Shaping a minibinder against a Clostridium sigma factor

The target is an RNA polymerase sigma factor from Clostridium, or possibly one domain of it. Its binding site lies on helices and combines an aromatic, largely nonpolar surface with a cluster of charged side chains.

Target sequence: MQSKFEQLYDTYYDCVYRYIFVSVKNKRNAEDIIATVFTKIFENEDKIIEVETSKNWVFHIAYNTILDFHRKNSKVIYIENFLDIRSENFGYEGIVSS

Starting binder, 85 residues: MSKAEKEAEKNRQVVYQMTVIRKYHQRSEKQGDKKTIKRLEELKEMVYVISDSDDEKFVKRTKKKVRKALKKIKKRIEAIAKAMQ

Modelled complex:
């Protein structure tokens, strides 16, 4: 017998992955964000009535998790050295860290 | 199963294990269990290595190691929680 969390994971993993990857093209960051999303779902699985009616809730969590990720990185860097590879051409680079 | 389907299934299992690792990390932090926290950080790195690997035998073996370790950590987290009641 599958737990409700396992049912939610099986139902929503693929679409959540695609949604997050479109927003965050880095594989490691996407995996971290998706894992965070499902951690939050797991913490709240007792509140879930039906798997099929949970889509909006799941995507709300995904959306807010993406926002939190960007907020944590908002003071990061411009590519102040985005000119670094071509830095002798433009003078700076590194707006976004890898 | 196609190559793309095998890769998708690997990624799915990777994210599942990362999810479990994050859950146990939060609980171990609340319990102050530094030994388990350090072990969970090691398992997280192993999962990242699996995610980047094309070696199917290595991936399968390492996923089993992570799963076994997480079972032990789950039991430890539950034992500590019961002792704190």

The binder's first helix runs along target Phe5, Tyr9, Tyr13 and the stretch from Glu31 to Phe42, while its second helix meets target Lys27, Arg28, Glu31 and Asp32. All structures and effects on binding described here are computed predictions, not laboratory measurements. Each variant is made from the best design so far and compared with it.

Q: Do Ser51→Ala and Asp52→Asn together make the binder–target association less stable?

A: Yes, it is predicted to be less stable. In the second helix, binder Ser51 hydrogen-bonds to target Lys27 and Glu31, while Asp52 only grazes Lys27. The variant has no reliable placement on the target. Losing the serine hydroxyl may matter, but so may losing the negative charge.

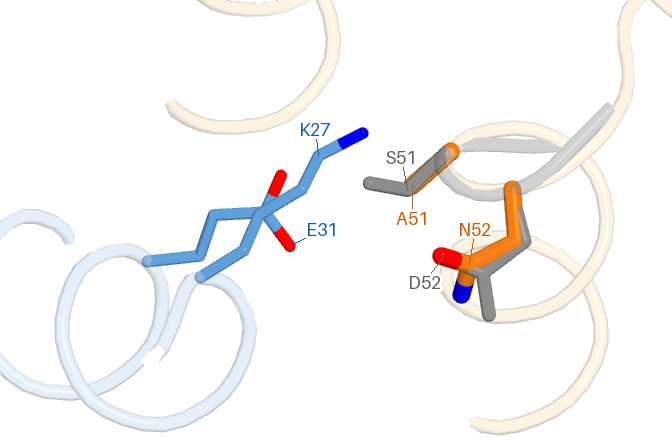
Ser51→Ala and Asp52→Asn are overlaid on the earlier pose near target Lys27 and Glu31, with old side chains gray, new ones orange and target residues blue. These views use one predicted model apiece and draw its polar contacts as dashes; the text counts only contacts that most of the models share.

Q: Is the variant with Val15→Ala and Asp52→Leu an upgrade or a downgrade for binding?

A: A large predicted downgrade. Binder Val15, in the first helix, nestles among target Tyr9, Tyr13, Glu31 and Ile34. Alanine probably underfills that space, though the variant's position is uncertain and the change at 52 may share the blame.

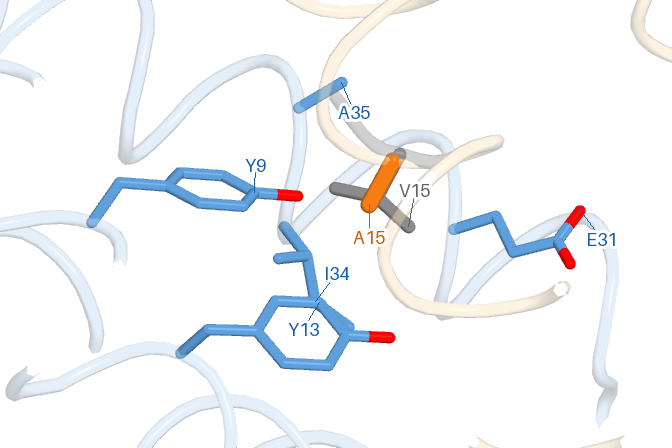
Val15→Ala is overlaid on the earlier pose among target Tyr9, Tyr13, Glu31 and Ile34.

Q: Does binding rise after Arg22→Pro?

A: No, predicted binding falls sharply. Binder Arg22 forms a salt bridge with target Asp32 and rests against Ala35. No dependable complex emerges with proline, which cannot form that bridge and probably distorts the first helix because it lacks a backbone amide hydrogen.

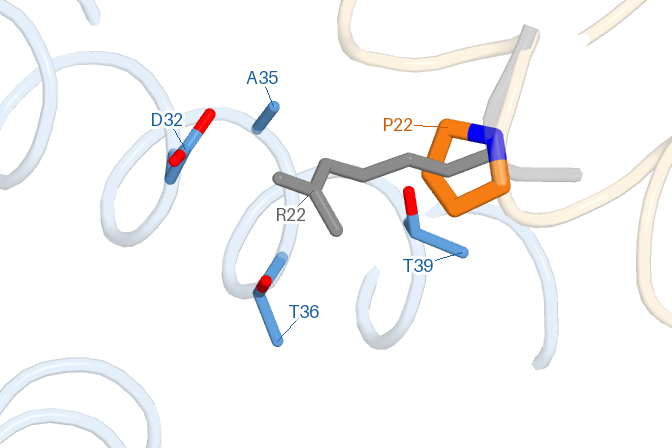
Arg22→Pro is overlaid on the earlier pose near target Asp32, Ala35 and Thr39.

Q: With Tyr16→His, does the binder become less sticky toward the target?

A: Yes, it is predicted to be less sticky. Binder Tyr16 lies against target Phe5 and Tyr9, with a backbone hydrogen bond to Tyr9. Histidine's contacts are uncertain, but its smaller, more polar ring may cover this aromatic patch poorly.

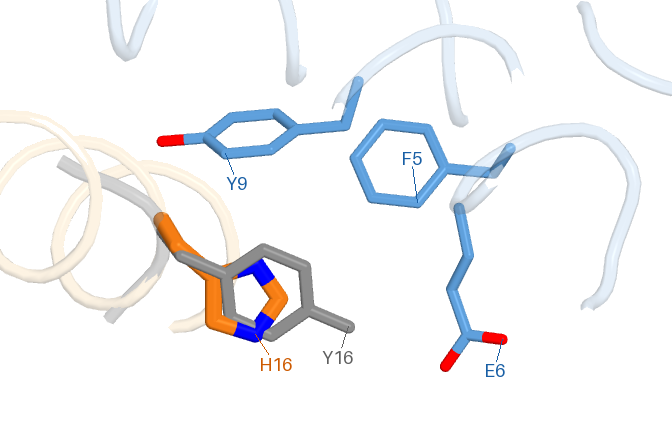
Tyr16→His is overlaid on the earlier pose beside target Phe5, Glu6 and Tyr9.

Q: How does Val15→Tyr rate for binding?

A: Very harmful, by prediction. The valine's contacts with target Tyr9, Tyr13, Glu31 and Ile34 give way to no clear binding arrangement. A space that suits valine probably cannot hold a tyrosine ring.

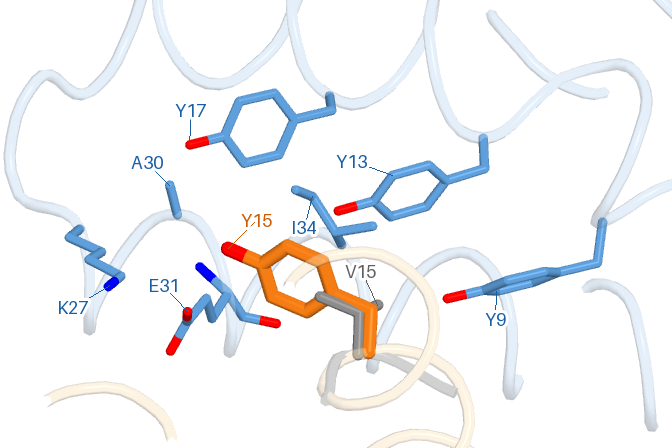
Val15→Tyr is overlaid on the earlier pose among target Tyr9, Tyr13, Glu31 and Ile34.

Q: Does Arg12→Leu make the association less stable?

A: Yes, the modelled association is far less stable. Binder Arg12 leans on target Tyr9 and Tyr13, makes backbone hydrogen bonds to both, and pairs its charge with Asp10. Leucine lacks the charge and the reach, which may be why this variant cannot be placed reliably.

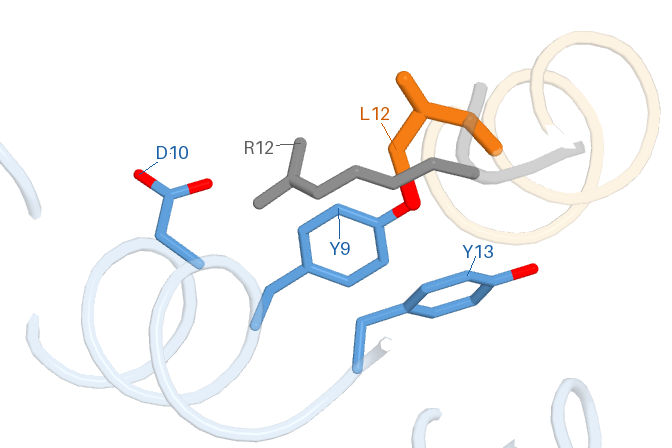
Arg12→Leu is shown with target Tyr9, Asp10 and Tyr13.

Q: Are Arg12→Val and Ser51→His together an upgrade or a downgrade?

A: A downgrade in predicted binding, with the new contacts unresolved. The binder gives up both the arginine that pairs with target Asp10 and the hydroxyl beside target Lys27 and Glu31. Either loss could be responsible.

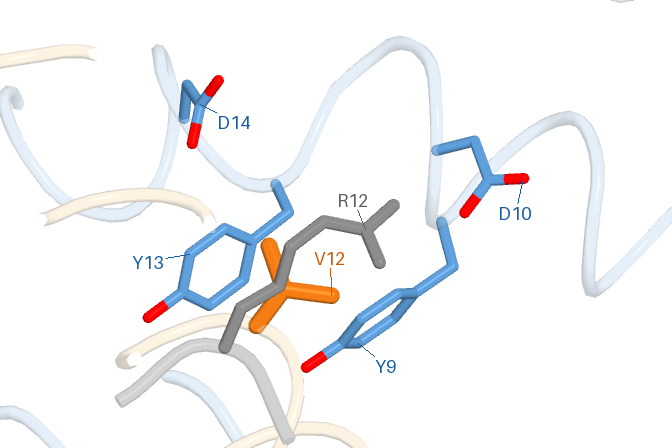
Arg12→Val is overlaid on the earlier pose near target Tyr9, Asp10 and Tyr13.

Q: Does binding rise after Tyr16→Leu?

A: No, computed binding falls, and the binder's position becomes uncertain. Leucine is hydrophobic, but its branched shape may be a poor substitute for a flat ring against target Phe5 and Tyr9.

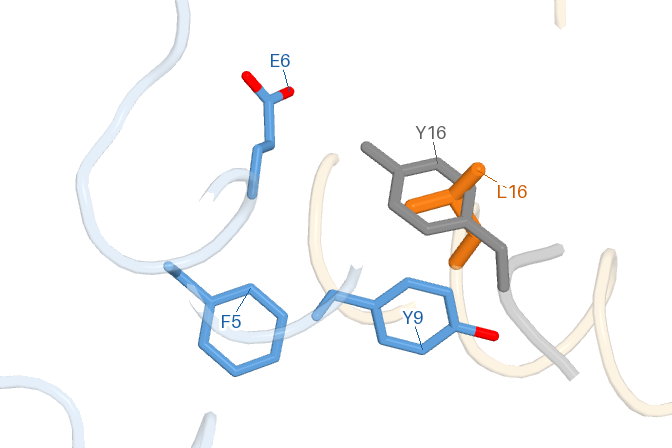
Tyr16→Leu is shown with target Phe5, Glu6 and Tyr9.

Q: With Arg12→Gln, does the binder become less sticky?

A: Yes, it is expected to be less sticky, and no trustworthy fit appears. Glutamine can hydrogen-bond, but it is shorter than arginine and cannot form the salt bridge to target Asp10. Polarity alone seems insufficient.

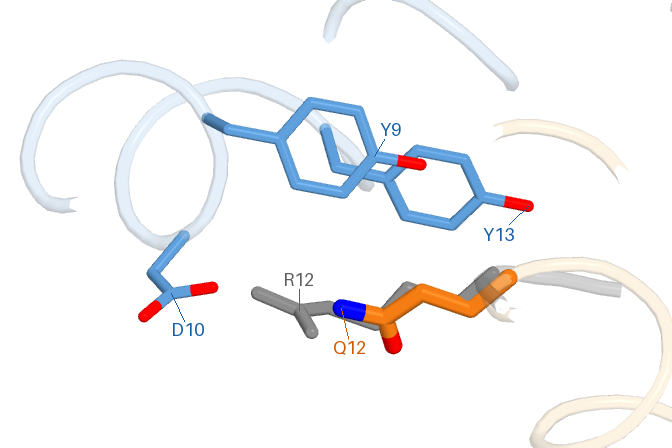
Arg12→Gln is shown with target Tyr9, Asp10 and Tyr13.

Q: How does Arg12→Met rate for binding?

A: Harmful, according to the prediction. Methionine could in principle mimic arginine's flexible stem against target Tyr9 and Tyr13, yet it yields no settled placement. This suggests that arginine's charged tip matters too.

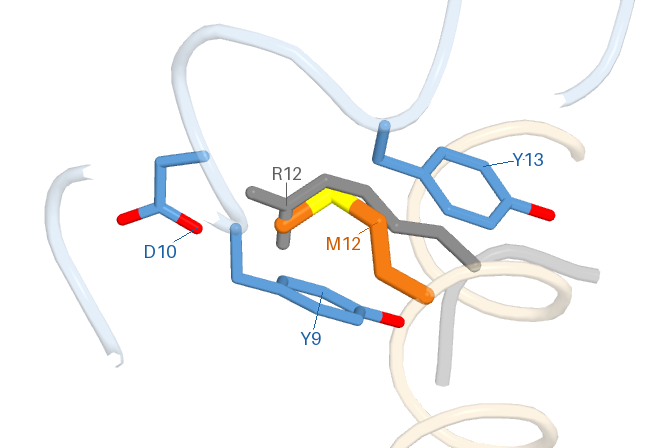
Arg12→Met is shown with target Tyr9, Asp10 and Tyr13.

Q: Does Tyr16→Phe make the association less stable?

A: No, predicted stability is about the same. Phenylalanine keeps the contacts with target Phe5 and Tyr9, including the backbone hydrogen bond, and also touches Glu6. The ring appears to matter more than the hydroxyl. The starting binder remains the best design so far.

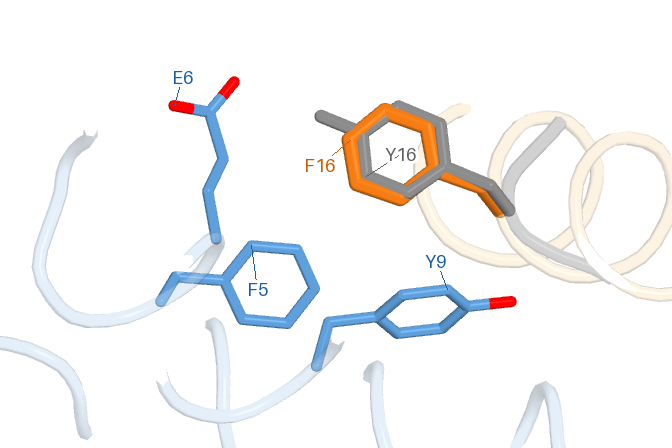
Tyr16→Phe is shown with target Phe5, Glu6 and Tyr9.

Q: Is the variant with Lys23→Trp and Tyr48→Arg an upgrade or a downgrade?

A: A predicted upgrade, and both changes are carried forward. Binder Lys23 touches target Phe42, whereas the broader tryptophan covers Glu43 as well. In the second helix, binder Tyr48 rests on target Arg28 and hydrogen-bonds to Asp32; arginine replaces these contacts with a salt bridge to Asp32. Binder Thr19 also gains contact with target Phe5. Wider packing, charge pairing or both could explain the gain.

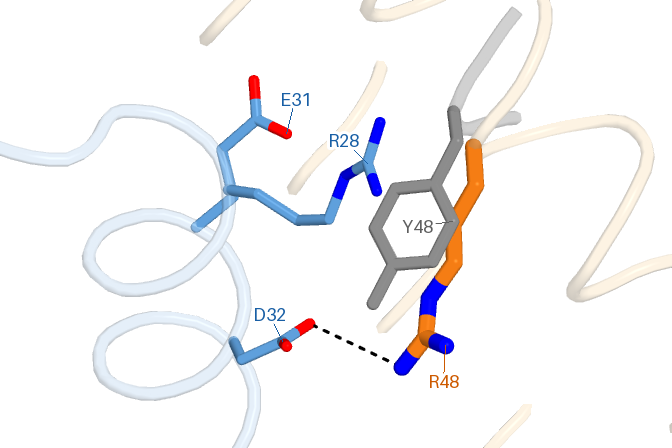
Tyr48→Arg is shown with target Arg28, Glu31 and Asp32.

Q: Does binding rise after Ser51→Val?

A: No, it is predicted to fall. Binder Ser51 makes a backbone hydrogen bond to target Lys27 and a hydrogen bond to Glu31, while valine leaves the complex ill defined. A branched side chain with no hydroxyl probably suits this charged spot poorly.

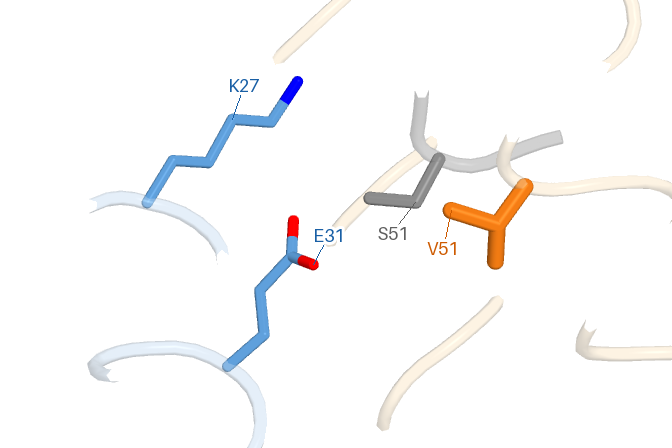
Ser51→Val is shown with target Lys27 and Glu31.

Q: With Arg22→Asn, does the binder become less sticky?

A: No, it is predicted to be much stickier, and this becomes the best design so far. Position 22 trades its salt bridge to target Asp32 and contact with Ala35 for contact with Thr39. Binder Met18 now reaches target Glu31 and Asp32. The shorter side chain may make room for that methionine, and the old bridge may be dispensable because binder Arg48 also pairs with Asp32.

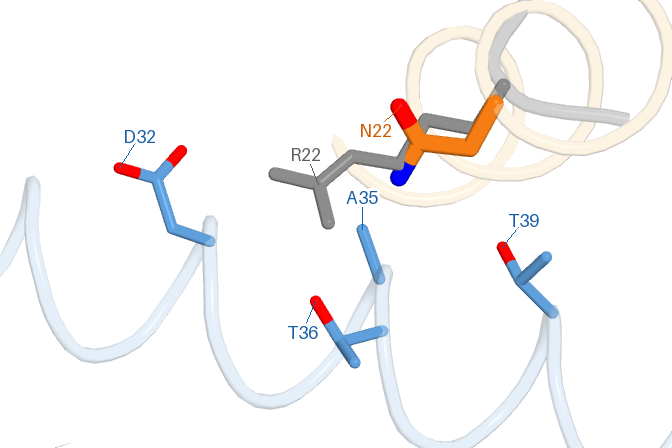
Arg22→Asn is shown with target Asp32, Ala35, Thr36 and Thr39.

Q: How does Asn22→His rate for binding?

A: Very harmful, as modelled, so asparagine stays. Histidine keeps the contact with target Thr39 and adds Ala35, but binder Met18 loses target Glu31 and Asp32. The bulkier ring may gain its own contact at its neighbor's expense.

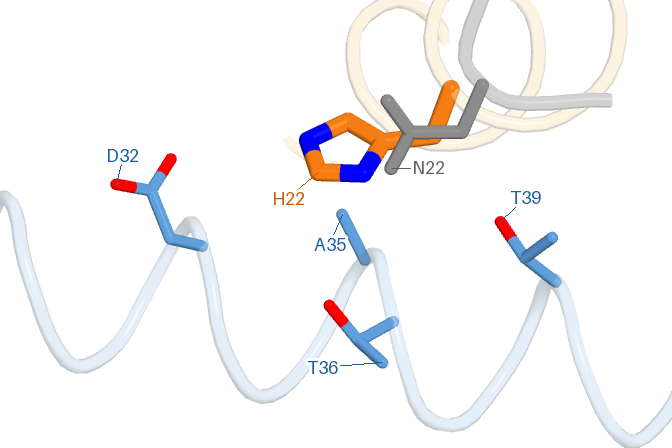
Asn22→His is shown with target Asp32, Ala35, Thr36 and Thr39.

Q: Does Val15→Met make the association less stable?

A: Yes, far less stable in the prediction. Binder Val15 touches target Tyr9, Tyr13, Glu31, Ile34 and Ala35, of which methionine keeps only Tyr13 and Glu31. Target Lys27 also loses its salt bridge with binder Glu7 and its hydrogen bond with binder Asn11. The longer side chain seems to fit poorly and shift this end of the helix.

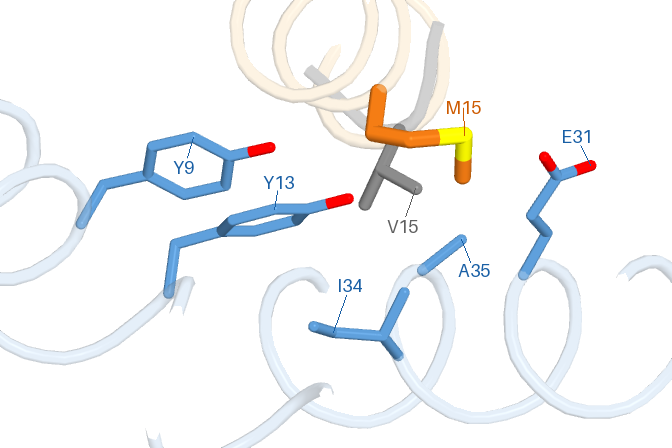
Val15→Met is shown with target Tyr9, Tyr13, Glu31, Ile34 and Ala35.

Q: Is the Val20→Phe variant an upgrade or a downgrade?

A: A large predicted upgrade, and the change is kept. Binder Val20 has no consistent contact with the target, but phenylalanine reaches target Phe5 and Phe42. Binder Thr19 loses its contact with Phe5, apparently a small price for a ring that links two aromatic side chains.

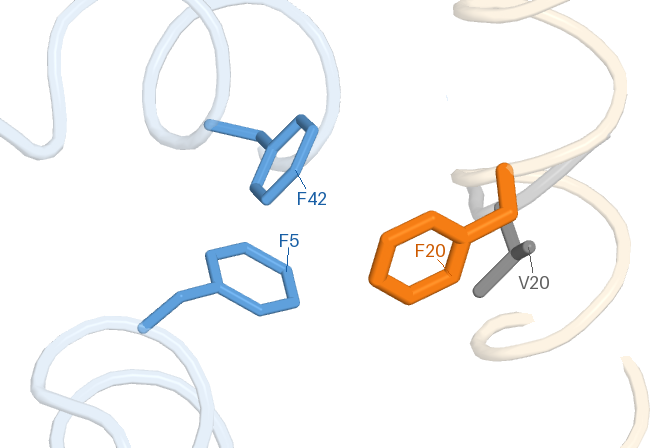
Val20→Phe is shown with target Phe5 and Phe42.

Q: Does binding rise after Thr19→Trp and Phe20→Tyr?

A: No, computed binding falls steeply, and neither change is kept. Like threonine, binder Trp19 touches target Phe38 and Thr39; it adds Phe5 and Phe42 but loses the backbone hydrogen bond to Thr39. Binder Tyr20 makes no lasting contact, and Val15 and Met18 both lose target Ala35. A new salt bridge from binder Glu45 to target Arg28 does not compensate. Tryptophan may crowd out the neighboring ring, though tyrosine's hydroxyl could also be at fault.

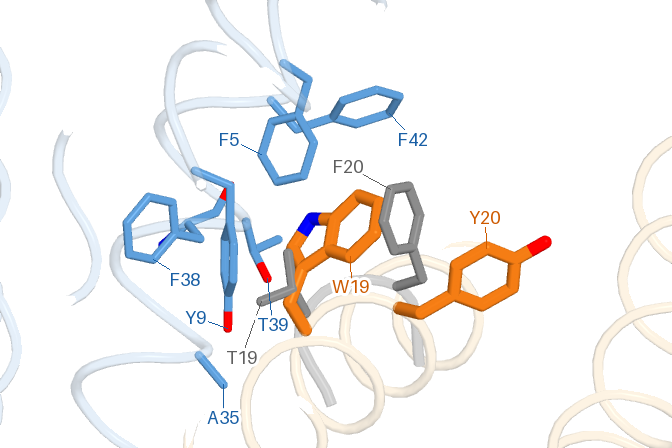
Thr19→Trp and Phe20→Tyr are shown with target Phe5, Phe38, Thr39 and Phe42.

Q: With Arg12→Leu, now made in the best design so far, does the binder become less sticky?

A: Yes, it is predicted to be far less sticky, with no convincing placement. Here binder Arg12 has its packing and backbone hydrogen bonds with target Tyr9 and Tyr13, but no salt bridge to Asp10. That bridge alone therefore cannot explain the preference for arginine, whose fit along the tyrosines probably matters.

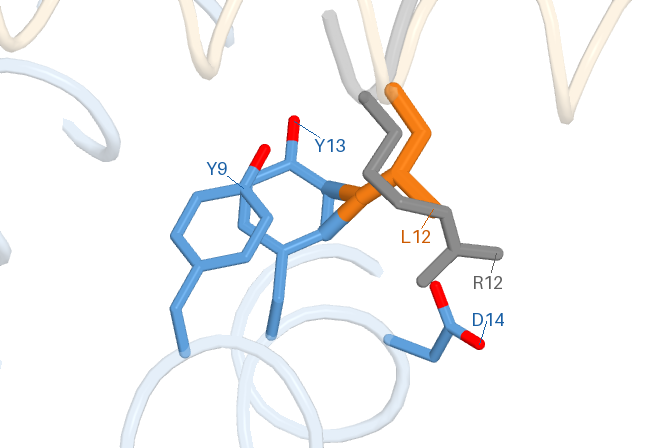
Arg12→Leu is shown with target Tyr9, Tyr13 and Asp14.

The best design overall carries Val20→Phe, Arg22→Asn, Lys23→Trp and Tyr48→Arg. It is predicted to bind far better than the starting binder, and its interface is modelled with confidence.

Final sequence: MSKAEKEAEKNRQVVYQMTFINWYHQRSEKQGDKKTIKRLEELKEMVRVISDSDDEKFVKRTKKKVRKALKKIKKRIEAIAKAMQ

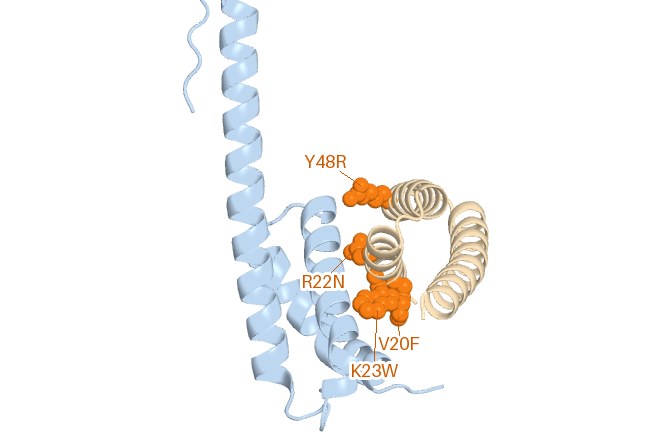
The whole final complex shows the target in pale blue and the binder in pale orange, with side chains that differ from the start as orange spheres.

The predictions favor a binder whose first helix carries most of the interface. They call for arginine at 12 along target Tyr9 and Tyr13, a compact valine at 15, and tyrosine or phenylalanine at 16. Farther along, they favor Thr19 against target Phe38 and Thr39, Phe20 against target Phe5 and Phe42, and a modest asparagine at 22, which seems to leave room for Met18. Binder Trp23 beside target Phe42 and binder Arg48 opposite target Asp32 are supported as a pair. Position 51 does best with a small, hydrogen-bonding serine beside target Lys27 and Glu31.

The predictions argue against uncharged replacements at 12, larger side chains at 15, histidine or leucine at 16, proline or histidine at 22, valine at 51, and tryptophan at 19 combined with tyrosine at 20.